Mutations in a minibinder designed against ribosomal silencing factor RsfS

Target, RsfS from Bacteroidota: MTKKTVSTDTLLSAILHELSQIKARDIVLMDLRGIESAVCSYFVVCTGNSSTHVHSIAGQVEKQVSRTTGERPWHVEGADNAQWVLMDYADIVVHVFQEATRQFYDLESLWGDAKITRIEEEA

Starting binder, 79 residues: SRHMARFMEFIENPGDDYEEARRLAERLQGEIDPRRFSQMRIVLYLAYKASRRARRRGVPLERAFAPLRELAERLRAAQ

A model of the two together, with the target as the first chain:
Amino acid sequence: MTKKTVSTDTLLSAILHELSQIKARDIVLMDLRGIESAVCSYFVVCTGNSSTHVHSIAGQVEKQVSRTTGERPWHVEGADNAQWVLMDYADIVVHVFQEATRQFYDLESLWGDAKITRIEEEA
Amino acid sequence: SRHMARFMEFIENPGDDYEEARRLAERLQGEIDPRRFSQMRIVLYLAYKASRRARRRGVPLERAFAPLRELAERLRAAQ
């Protein structure tokens, strides 16, 4: 049993905010709740412009979401290589990709019944 | 190819112990591209998470694994 201090909606909003602040690109929210067999409720997918940026995105999200919500990821994978980083926030899984890796794996196609929302970048 | 078959077996049967599954996959590390090894661990983790959630919700494992199987096939093709 995990100690969840905030709602999933609050956590999701915090994650999306921090991704925007660190200039993650092409932020997509995949709502998986209509898919009974899905691995979690939401995927959040985004792109960094280099391995350094991908690594920084993952680190800043973890740090700032913890500071503002008290939530830490249950697991983080791939940060050492930084072509694809997975951050597991239980009902939300964040995927930070480099562009080529994102296009290759094309997660959006694998859960085709997901409701897709494209998050606009702030000016 | 034989190493990827072993990896596909891990995806189909991740069990309840992610760290054990991860250690088994690490025995293949010297035989696969290090960049693909990092991505293999991500797919393995997703399979583990999907297995736990499917069992908790009473969803057939085969249905839960279908998109992960496809993801693992894409990883295999990334050679």
């Amino acid at each position: 049993m995990t100690k969840k201090t905030v709602s999933t909606d609050t956590l999701l909003s915090a994650i999306l905010h921090e991704l925007s602040q660190i200039k993650a690109r092409d932020i997509v929210l995949m709502d998986l709740r209509g898919i009974e067999s899905a691995v979690c409720s939401y995927f959040v997918v985004c792109t960094g412009n280099s391995s350094t940026h991908v690594h920084s995105i993952a680190g800043q999200v973890e740090k700032q979401v913890s500071r503002t919500t008290g939530e830490r990821p249950w697991h983080v994978e791939g940060a050492d290589n930084a072509q694809w980083v997975l951050m597991d926030y239980a009902d939300i899984v964040v995927h930070v990709f480099q562009e080529a890796t994102r296009q290759f794996y094309d997660l959006e196609s694998l859960w085709g019944d997901a409701k897709i929302t494209r998050i606009e970048e702030e000016a | 190819s034989r190493h990827m078959a072993r990896f596909m077996e891990f995806i189909e049967n991740p069990g309840d112990d992610y760290e054990e599954a991860r250690r088994l996959a690490e025995r293949l590390q010297g035989e696969i591209d290090p960049r693909r090894f990092s991505q293999m661990r991500i797919v393995l983790y997703l399979a583990y998470k999907a297995s736990r959630r499917a069992r908790r919700r009473g969803v057939p494992l085969e249905r839960a694994f279908a998109p992960l199987r496809e993801l693992a096939e894409r990883l295999r093709a990334a050679q």

The site on the target comprised a strand surface (H75, E77, W84, L86, D88), a loop (E36 to C40) and a largely helical stretch (F104 to W111). Binder helix 3 lay across the strands and reached the loop, while helix 4 met the helical stretch. All complexes were modeled and all binding outcomes predicted from them, not measured.

Each candidate was made from the template, meaning the best design up to that point. Below, target residues are labelled as such, and all others belong to the binder.

(1) Q39E replaced a helix 3 glutamine that hydrogen-bonded to target Q83 and Y105 and rested against target W84. The predicted outcome, relative to the template, was a wash. Glutamate lost the bond to target Q83 but kept the other interactions, probably because it has nearly the same shape and can still accept a hydrogen bond from tyrosine.

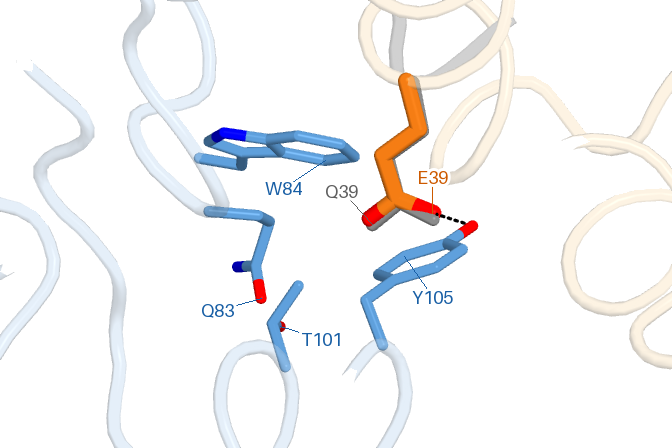
Q39E beside target Q83, W84 and Y105, with the old side chain gray, the new one orange and target residues blue. Dashes in these pictures mark polar contacts in a single prediction; the description keeps to bonds found in a majority of the models.

(2) Y45F removed the hydroxyl from a helix 3 tyrosine that lay on target H75, L86 and D88 and hydrogen-bonded to that aspartate. With this mutation, predicted binding stayed put. Phenylalanine covered the same residues without the bond, suggesting that the hydroxyl added little.

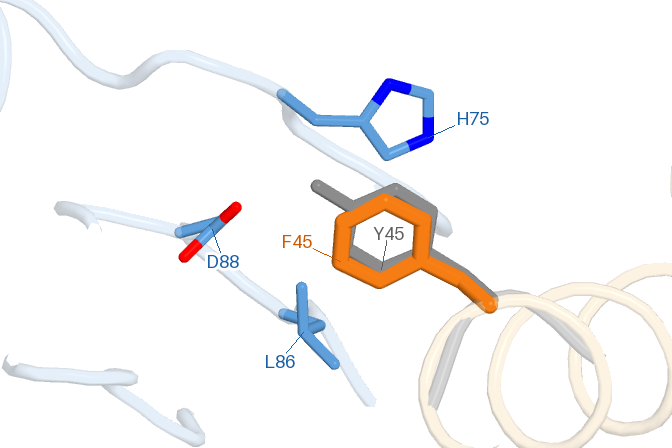
Y45F with target H75, L86 and D88.

(3) P67S/L71I/A78F altered helix 4, where P67 touched target L110 and W111, L71 sat among target W84, Y105, L107 and L110, and A78 met target F104. The modeled complex was likely no tighter or looser than the template's. S67 bonded to the backbone of target L110, I71 traded target W84 for W111, and F78 found no new partner. R74 lost bonds to target D106 and S109, so small gains and losses may have cancelled.

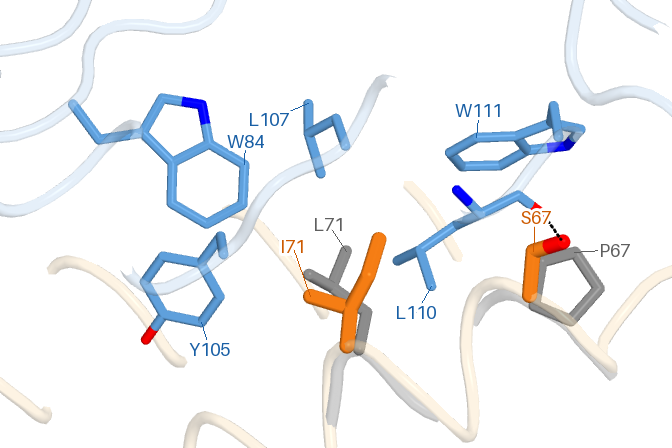
L71I and P67S with target W84, Y105, L107, L110 and W111.

(4) R35N shortened a loop arginine that leaned on target Q83. Against the template, the computed result was neither gain nor loss. Asparagine only grazed target N81, which implied that the original contact was dispensable.

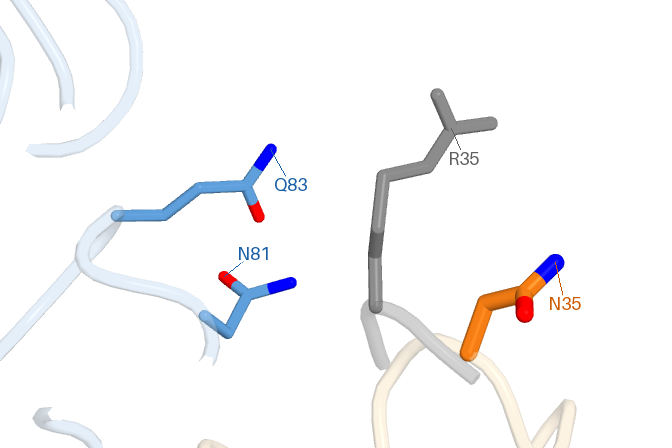
R35N near target N81 and Q83.

(5) R74S truncated a helix 4 arginine that touched target L110 and hydrogen-bonded to target S109 and the backbone of target Y105 and D106. Predicted binding held steady. Serine kept only a contact with target Y105. Surface hydrogen bonds compete with water, which may explain why these could be given up.

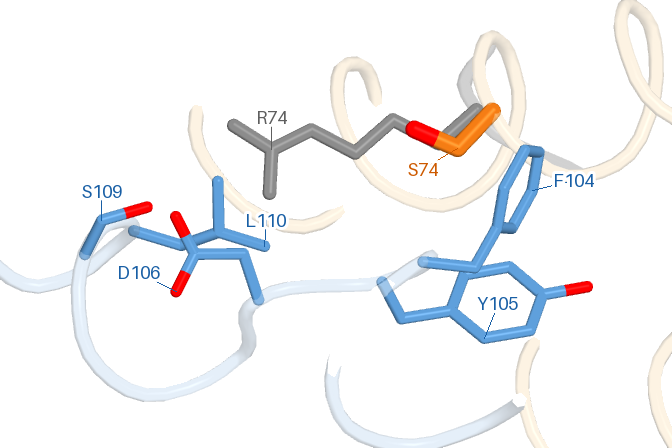
R74S with target Y105, D106, S109 and L110.

(6) L71M changed the leucine nestled among target W84, Y105, L107 and L110. The complex was expected to be about as tight as the template's. Methionine kept those partners and reached target W111, while R74 shifted toward target F104. This greasy patch appeared to accept more than one hydrophobic shape.

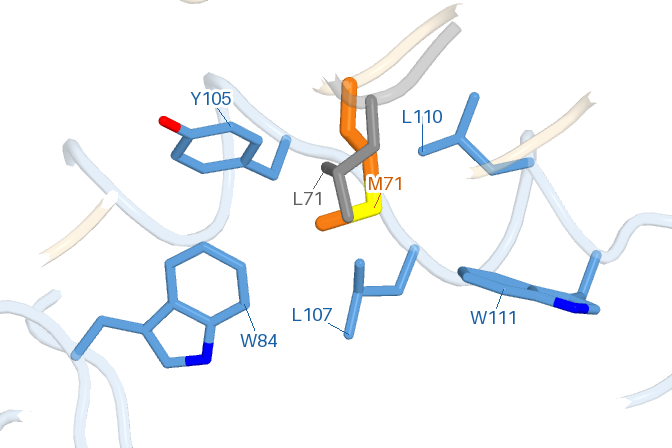
L71M among target W84, Y105, L107, L110 and W111.

(7) R22A/F37L/I42R changed R22, which grazed target E77, F37, which had no stable target contact, and I42, which lay in helix 3 against target E77, W84 and L86. Predicted binding went down. R42 formed a salt bridge with target E77 and bonded to the backbone of target W84, but Q39 slipped off that tryptophan, and neither A22 nor L37 engaged the target. Placing a long, charged side chain on a partly hydrophobic surface may have cost more than the bonds repaid, although I42R was not tested alone.

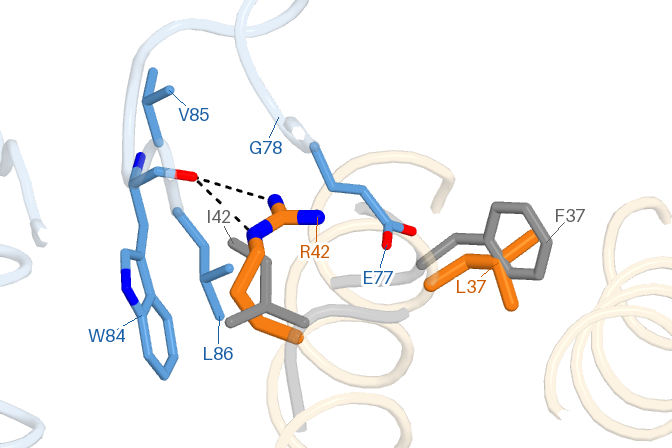
I42R and F37L with target E77, W84 and L86.

(8) R41K/V59Q/L75K changed a helix 3 arginine paired with target E77, a loop valine on target E36 and S37, and a helix 4 leucine on target Y105. The predicted outcome was a loss. K41 kept the salt bridge and Q59 bonded to target S37, but K75 moved to target F104, L68 left target W111 and L71 left target W84. Poorer hydrophobic packing along helix 4, perhaps from the new charge at 75, was a plausible cause.

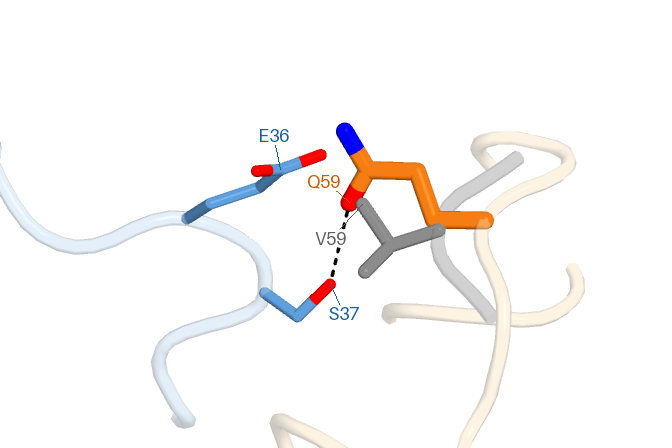
V59Q beside target E36 and S37.

(9) R22A/R55E/R76A removed arginines from helices 2, 3 and 4, of which only R22 brushed the target, at E77. The modeled complex was likely no different in strength. None of the replacements made a lasting target contact, so these positive charges seemed to matter little.

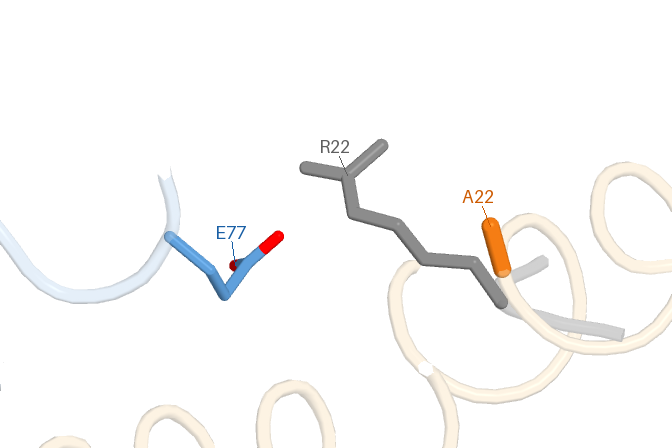
R22A near target E77.

(10) Y18L replaced a helix 2 tyrosine that hydrogen-bonded to target E77. The prediction was a draw with the template. Leucine did not engage the target, and the bond may have been expendable because R41 also paired with target E77.

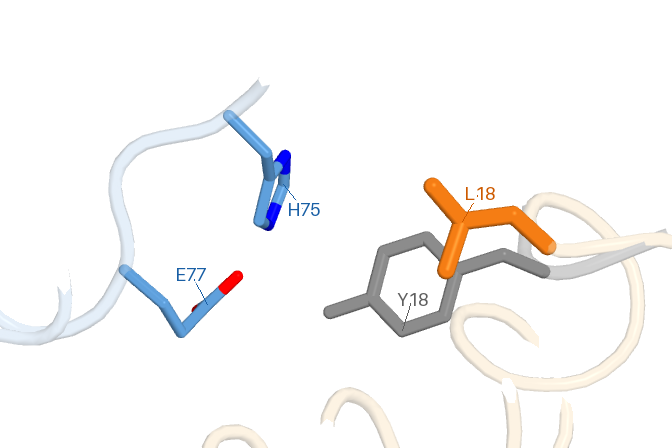
Y18L near target H75 and E77.

(11) R41Y/L71I/R74L changed the salt-bridge partner of target E77, the leucine in the hydrophobic patch, and the arginine bonded to target Y105, D106 and S109. Computed binding stayed level. Y41 lay against target E77, I71 added target W111, and L74 rested on target F104 and Y105. R22 took up a salt bridge with target E77, possibly compensating for R41. The starting design remained the template.

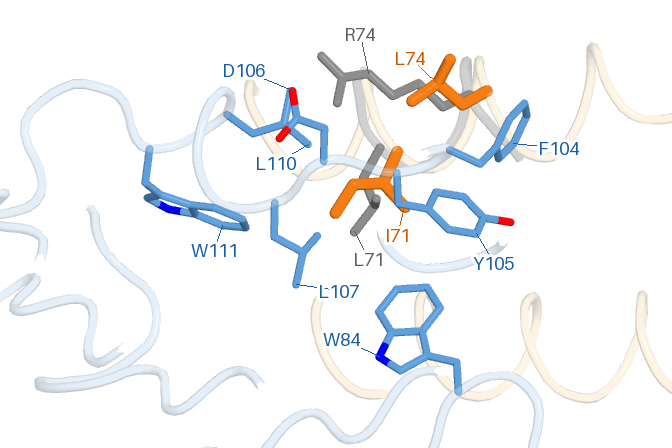
L71I and R74L with target W84, F104, Y105, L110 and W111.

(12) Q29R/Q39E/A64M changed Q29 in helix 2, which had no stable target contact, Q39, which met target Q83, W84 and Y105, and A64 in helix 4, which grazed target S37. The complex was predicted to be tighter, and this candidate became the template. M64 settled against target S37, as did P67, and R63 formed a salt bridge with target E36. E39 behaved as in candidate 1, and R29 made no lasting contact. Since Q39E alone had been neutral, a better fit to the target loop was a reasonable explanation, though neither companion mutation was isolated.

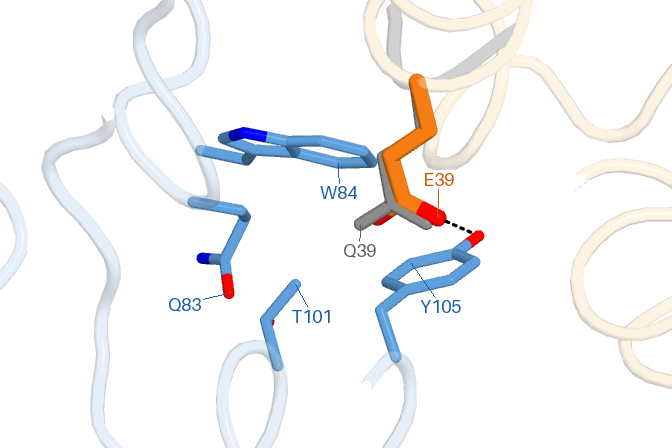
Q39E with target Q83, W84, T101 and Y105.

(13) M40E put an acid in place of a helix 3 methionine that had no stable contact with the target. Relative to the new template, the predicted outcome was a gain, and the mutation was carried forward. E40 did not engage the target either, but R29 now hydrogen-bonded to target H75, in place of Y18, and formed a salt bridge with target E77. R74 regained its bond to the backbone of target D106. The effect was presumably indirect, and the contacts did not reveal how it arose.

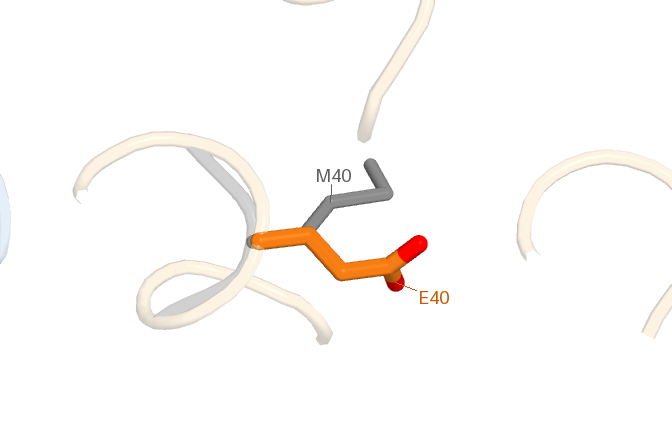
M40E, with no target residue near enough to be drawn.

(14) E39L/Y45H/P67A changed the glutamate on target W84 and Y105, the tyrosine on target H75, L86 and D88, and the proline on target S37, L110 and W111. Predicted binding fell sharply. The binder could not be placed reliably, so no new contacts could be assigned. Disturbing separate parts of the interface together may have been too much, but no single mutation could be blamed.

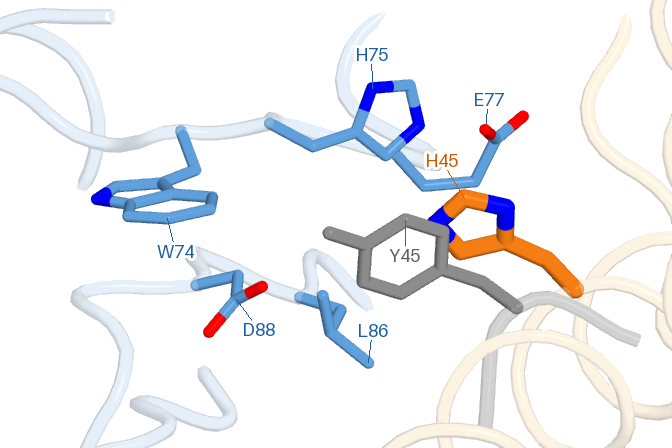
Y45H, with the candidate overlaid on the template's pose, near target H75, L86 and D88.

(15) R41F/I42Y/L46G altered the middle of helix 3, where R41 paired with target E77, I42 touched target E77, W84 and L86, and L46 met target L86. The modeled complex was likely far looser than the template's. F41 could not form the salt bridge, Y42 added a bond to the backbone of target W84, and G46 left target L86. E39 came off target W84, as Q39 had in candidate 7. Crowding at 42 could have contributed, as could glycine, which removes packing and tends to destabilize helices.

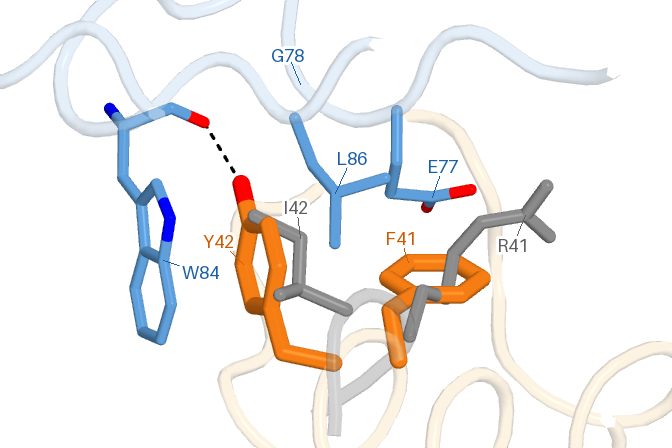
I42Y and R41F with target E77, G78, W84 and L86.

(16) I42V/R53E/R63E trimmed the isoleucine on the target strands and reversed two charges. R53 had bonded to the backbone of target A38 and touched target V39 and C40, while R63 had paired with target E36. The computed outcome was a wash. V42 kept the isoleucine's partners, E53 retained only target V39, and E63 lost the salt bridge. R57 bonded to the backbone of target E36 and A38, perhaps standing in for the missing arginines.

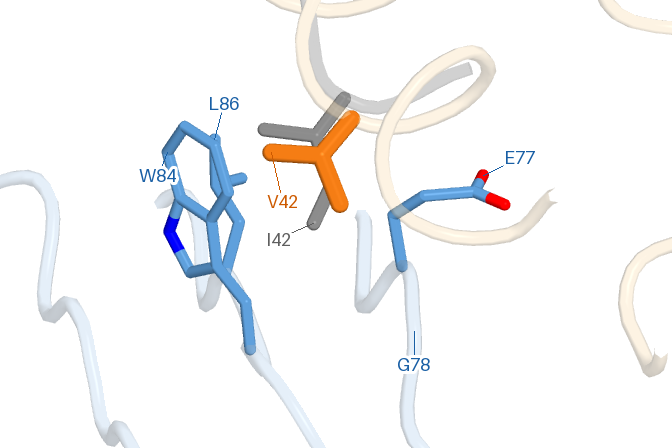
I42V with target E77, G78, W84 and L86.

(17) E39M/R53Y/E70D changed the glutamate bonded to target Y105, the helix 3 arginine on the target loop, and a helix 4 glutamate lying on target L110. Predicted binding dropped steeply. M39 touched target Q83 and W84 but lost target Y105, Y53 covered target A38 to C40 without the backbone bond, and D70 scarcely reached target L110. S38 also lost a bond to target N81. As in candidate 14, position 39 had become nonpolar, making its lost hydrogen bond a suspect.

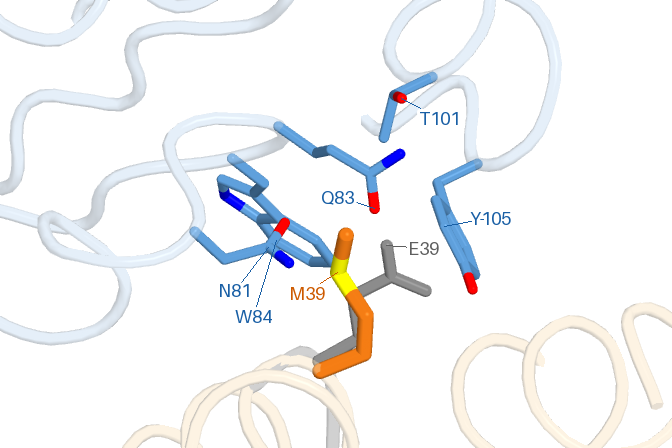
E39M with target N81, Q83, W84 and Y105.

(18) R35K/R53Y/V59K changed R35, which skimmed target D80 and N81, R53, which met target A38 to C40, and V59, which touched target E36. The complex was expected to match the template's in strength. K35 stayed marginal, Y53 again lay along the target loop, and K59 made no stable contact. That R53Y was tolerated here pointed toward E39M or E70D as the problem in candidate 17.

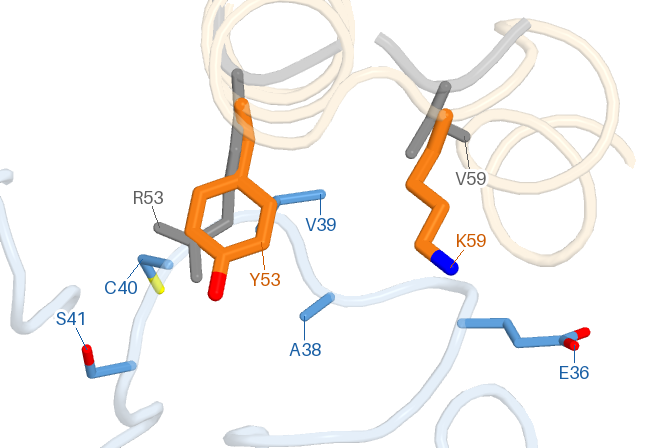
R53Y and V59K with target E36, A38, V39 and C40.

(19) L46Q/R63K/L68F changed the leucine on target L86, the arginine paired with target E36, and a helix 4 leucine on target W111. The predicted outcome was a tie, and the template was kept. Q46 still met target L86 and F68 still met target W111, whereas K63 lost the salt bridge. Position 46 thus seemed able to take a polar side chain long enough to preserve the contact.

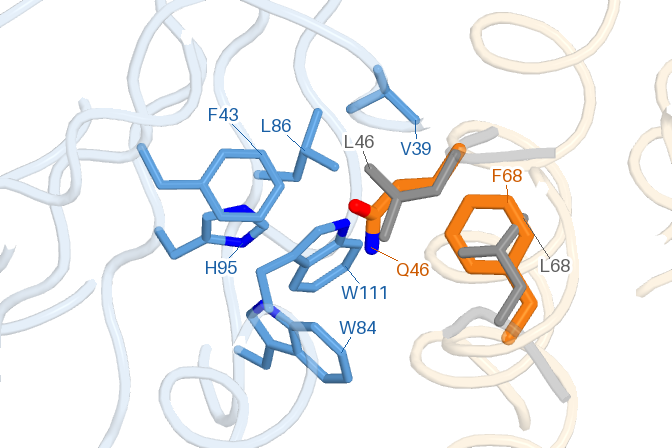
L46Q and L68F with target V39, F43, L86, H95 and W111.

The best design was candidate 13, which carried Q29R/Q39E/M40E/A64M and was predicted to bind far better than the starting binder, with a confidently modeled interface.

Final binder: SRHMARFMEFIENPGDDYEEARRLAERLRGEIDPRRFSEERIVLYLAYKASRRARRRGVPLERMFAPLRELAERLRAAQ

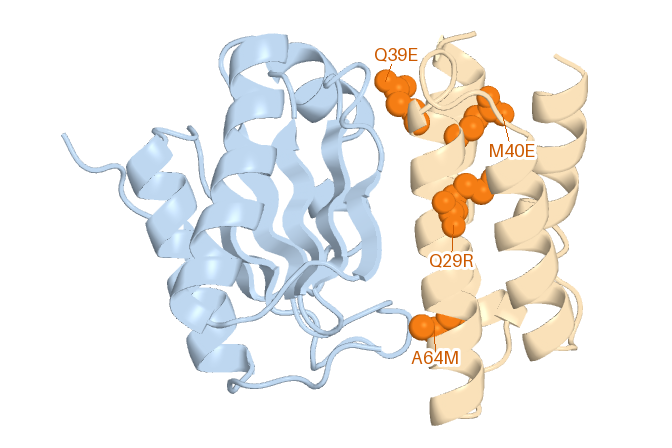
The whole final complex, with the target pale blue, the binder pale orange and side chains that differ from the start as orange spheres.

Taken together, the predictions favored a binder whose helices 3 and 4 covered the hydrophobic surface formed by target W84, L86, Y105, L107, L110 and W111. On helix 3, this meant a compact, branched residue at 42 (isoleucine or valine), tyrosine or phenylalanine at 45, and leucine or glutamine at 46. Position 39 appeared to need a hydrogen-bonding partner for target Y105, either glutamate or glutamine. K49 paired with target D88 but was never varied. On helix 4, leucine, isoleucine or methionine served at 71, and leucine or phenylalanine at 68.

Around this core, the predictions favored the combination of methionine at 64 against target S37, glutamate at 40, and arginine at 29 near target H75 and E77, which showed that positions initially out of contact could matter. The polar contacts of positions 18, 53, 63 and 74 were replaceable. The changes to avoid, each inferred only from candidates with several mutations, were a nonpolar residue at 39, a bulky or charged one at 42, glycine at 46 and lysine at 75. New hydrogen bonds did not rescue predicted binding in candidates where residue 39 came away from target W84.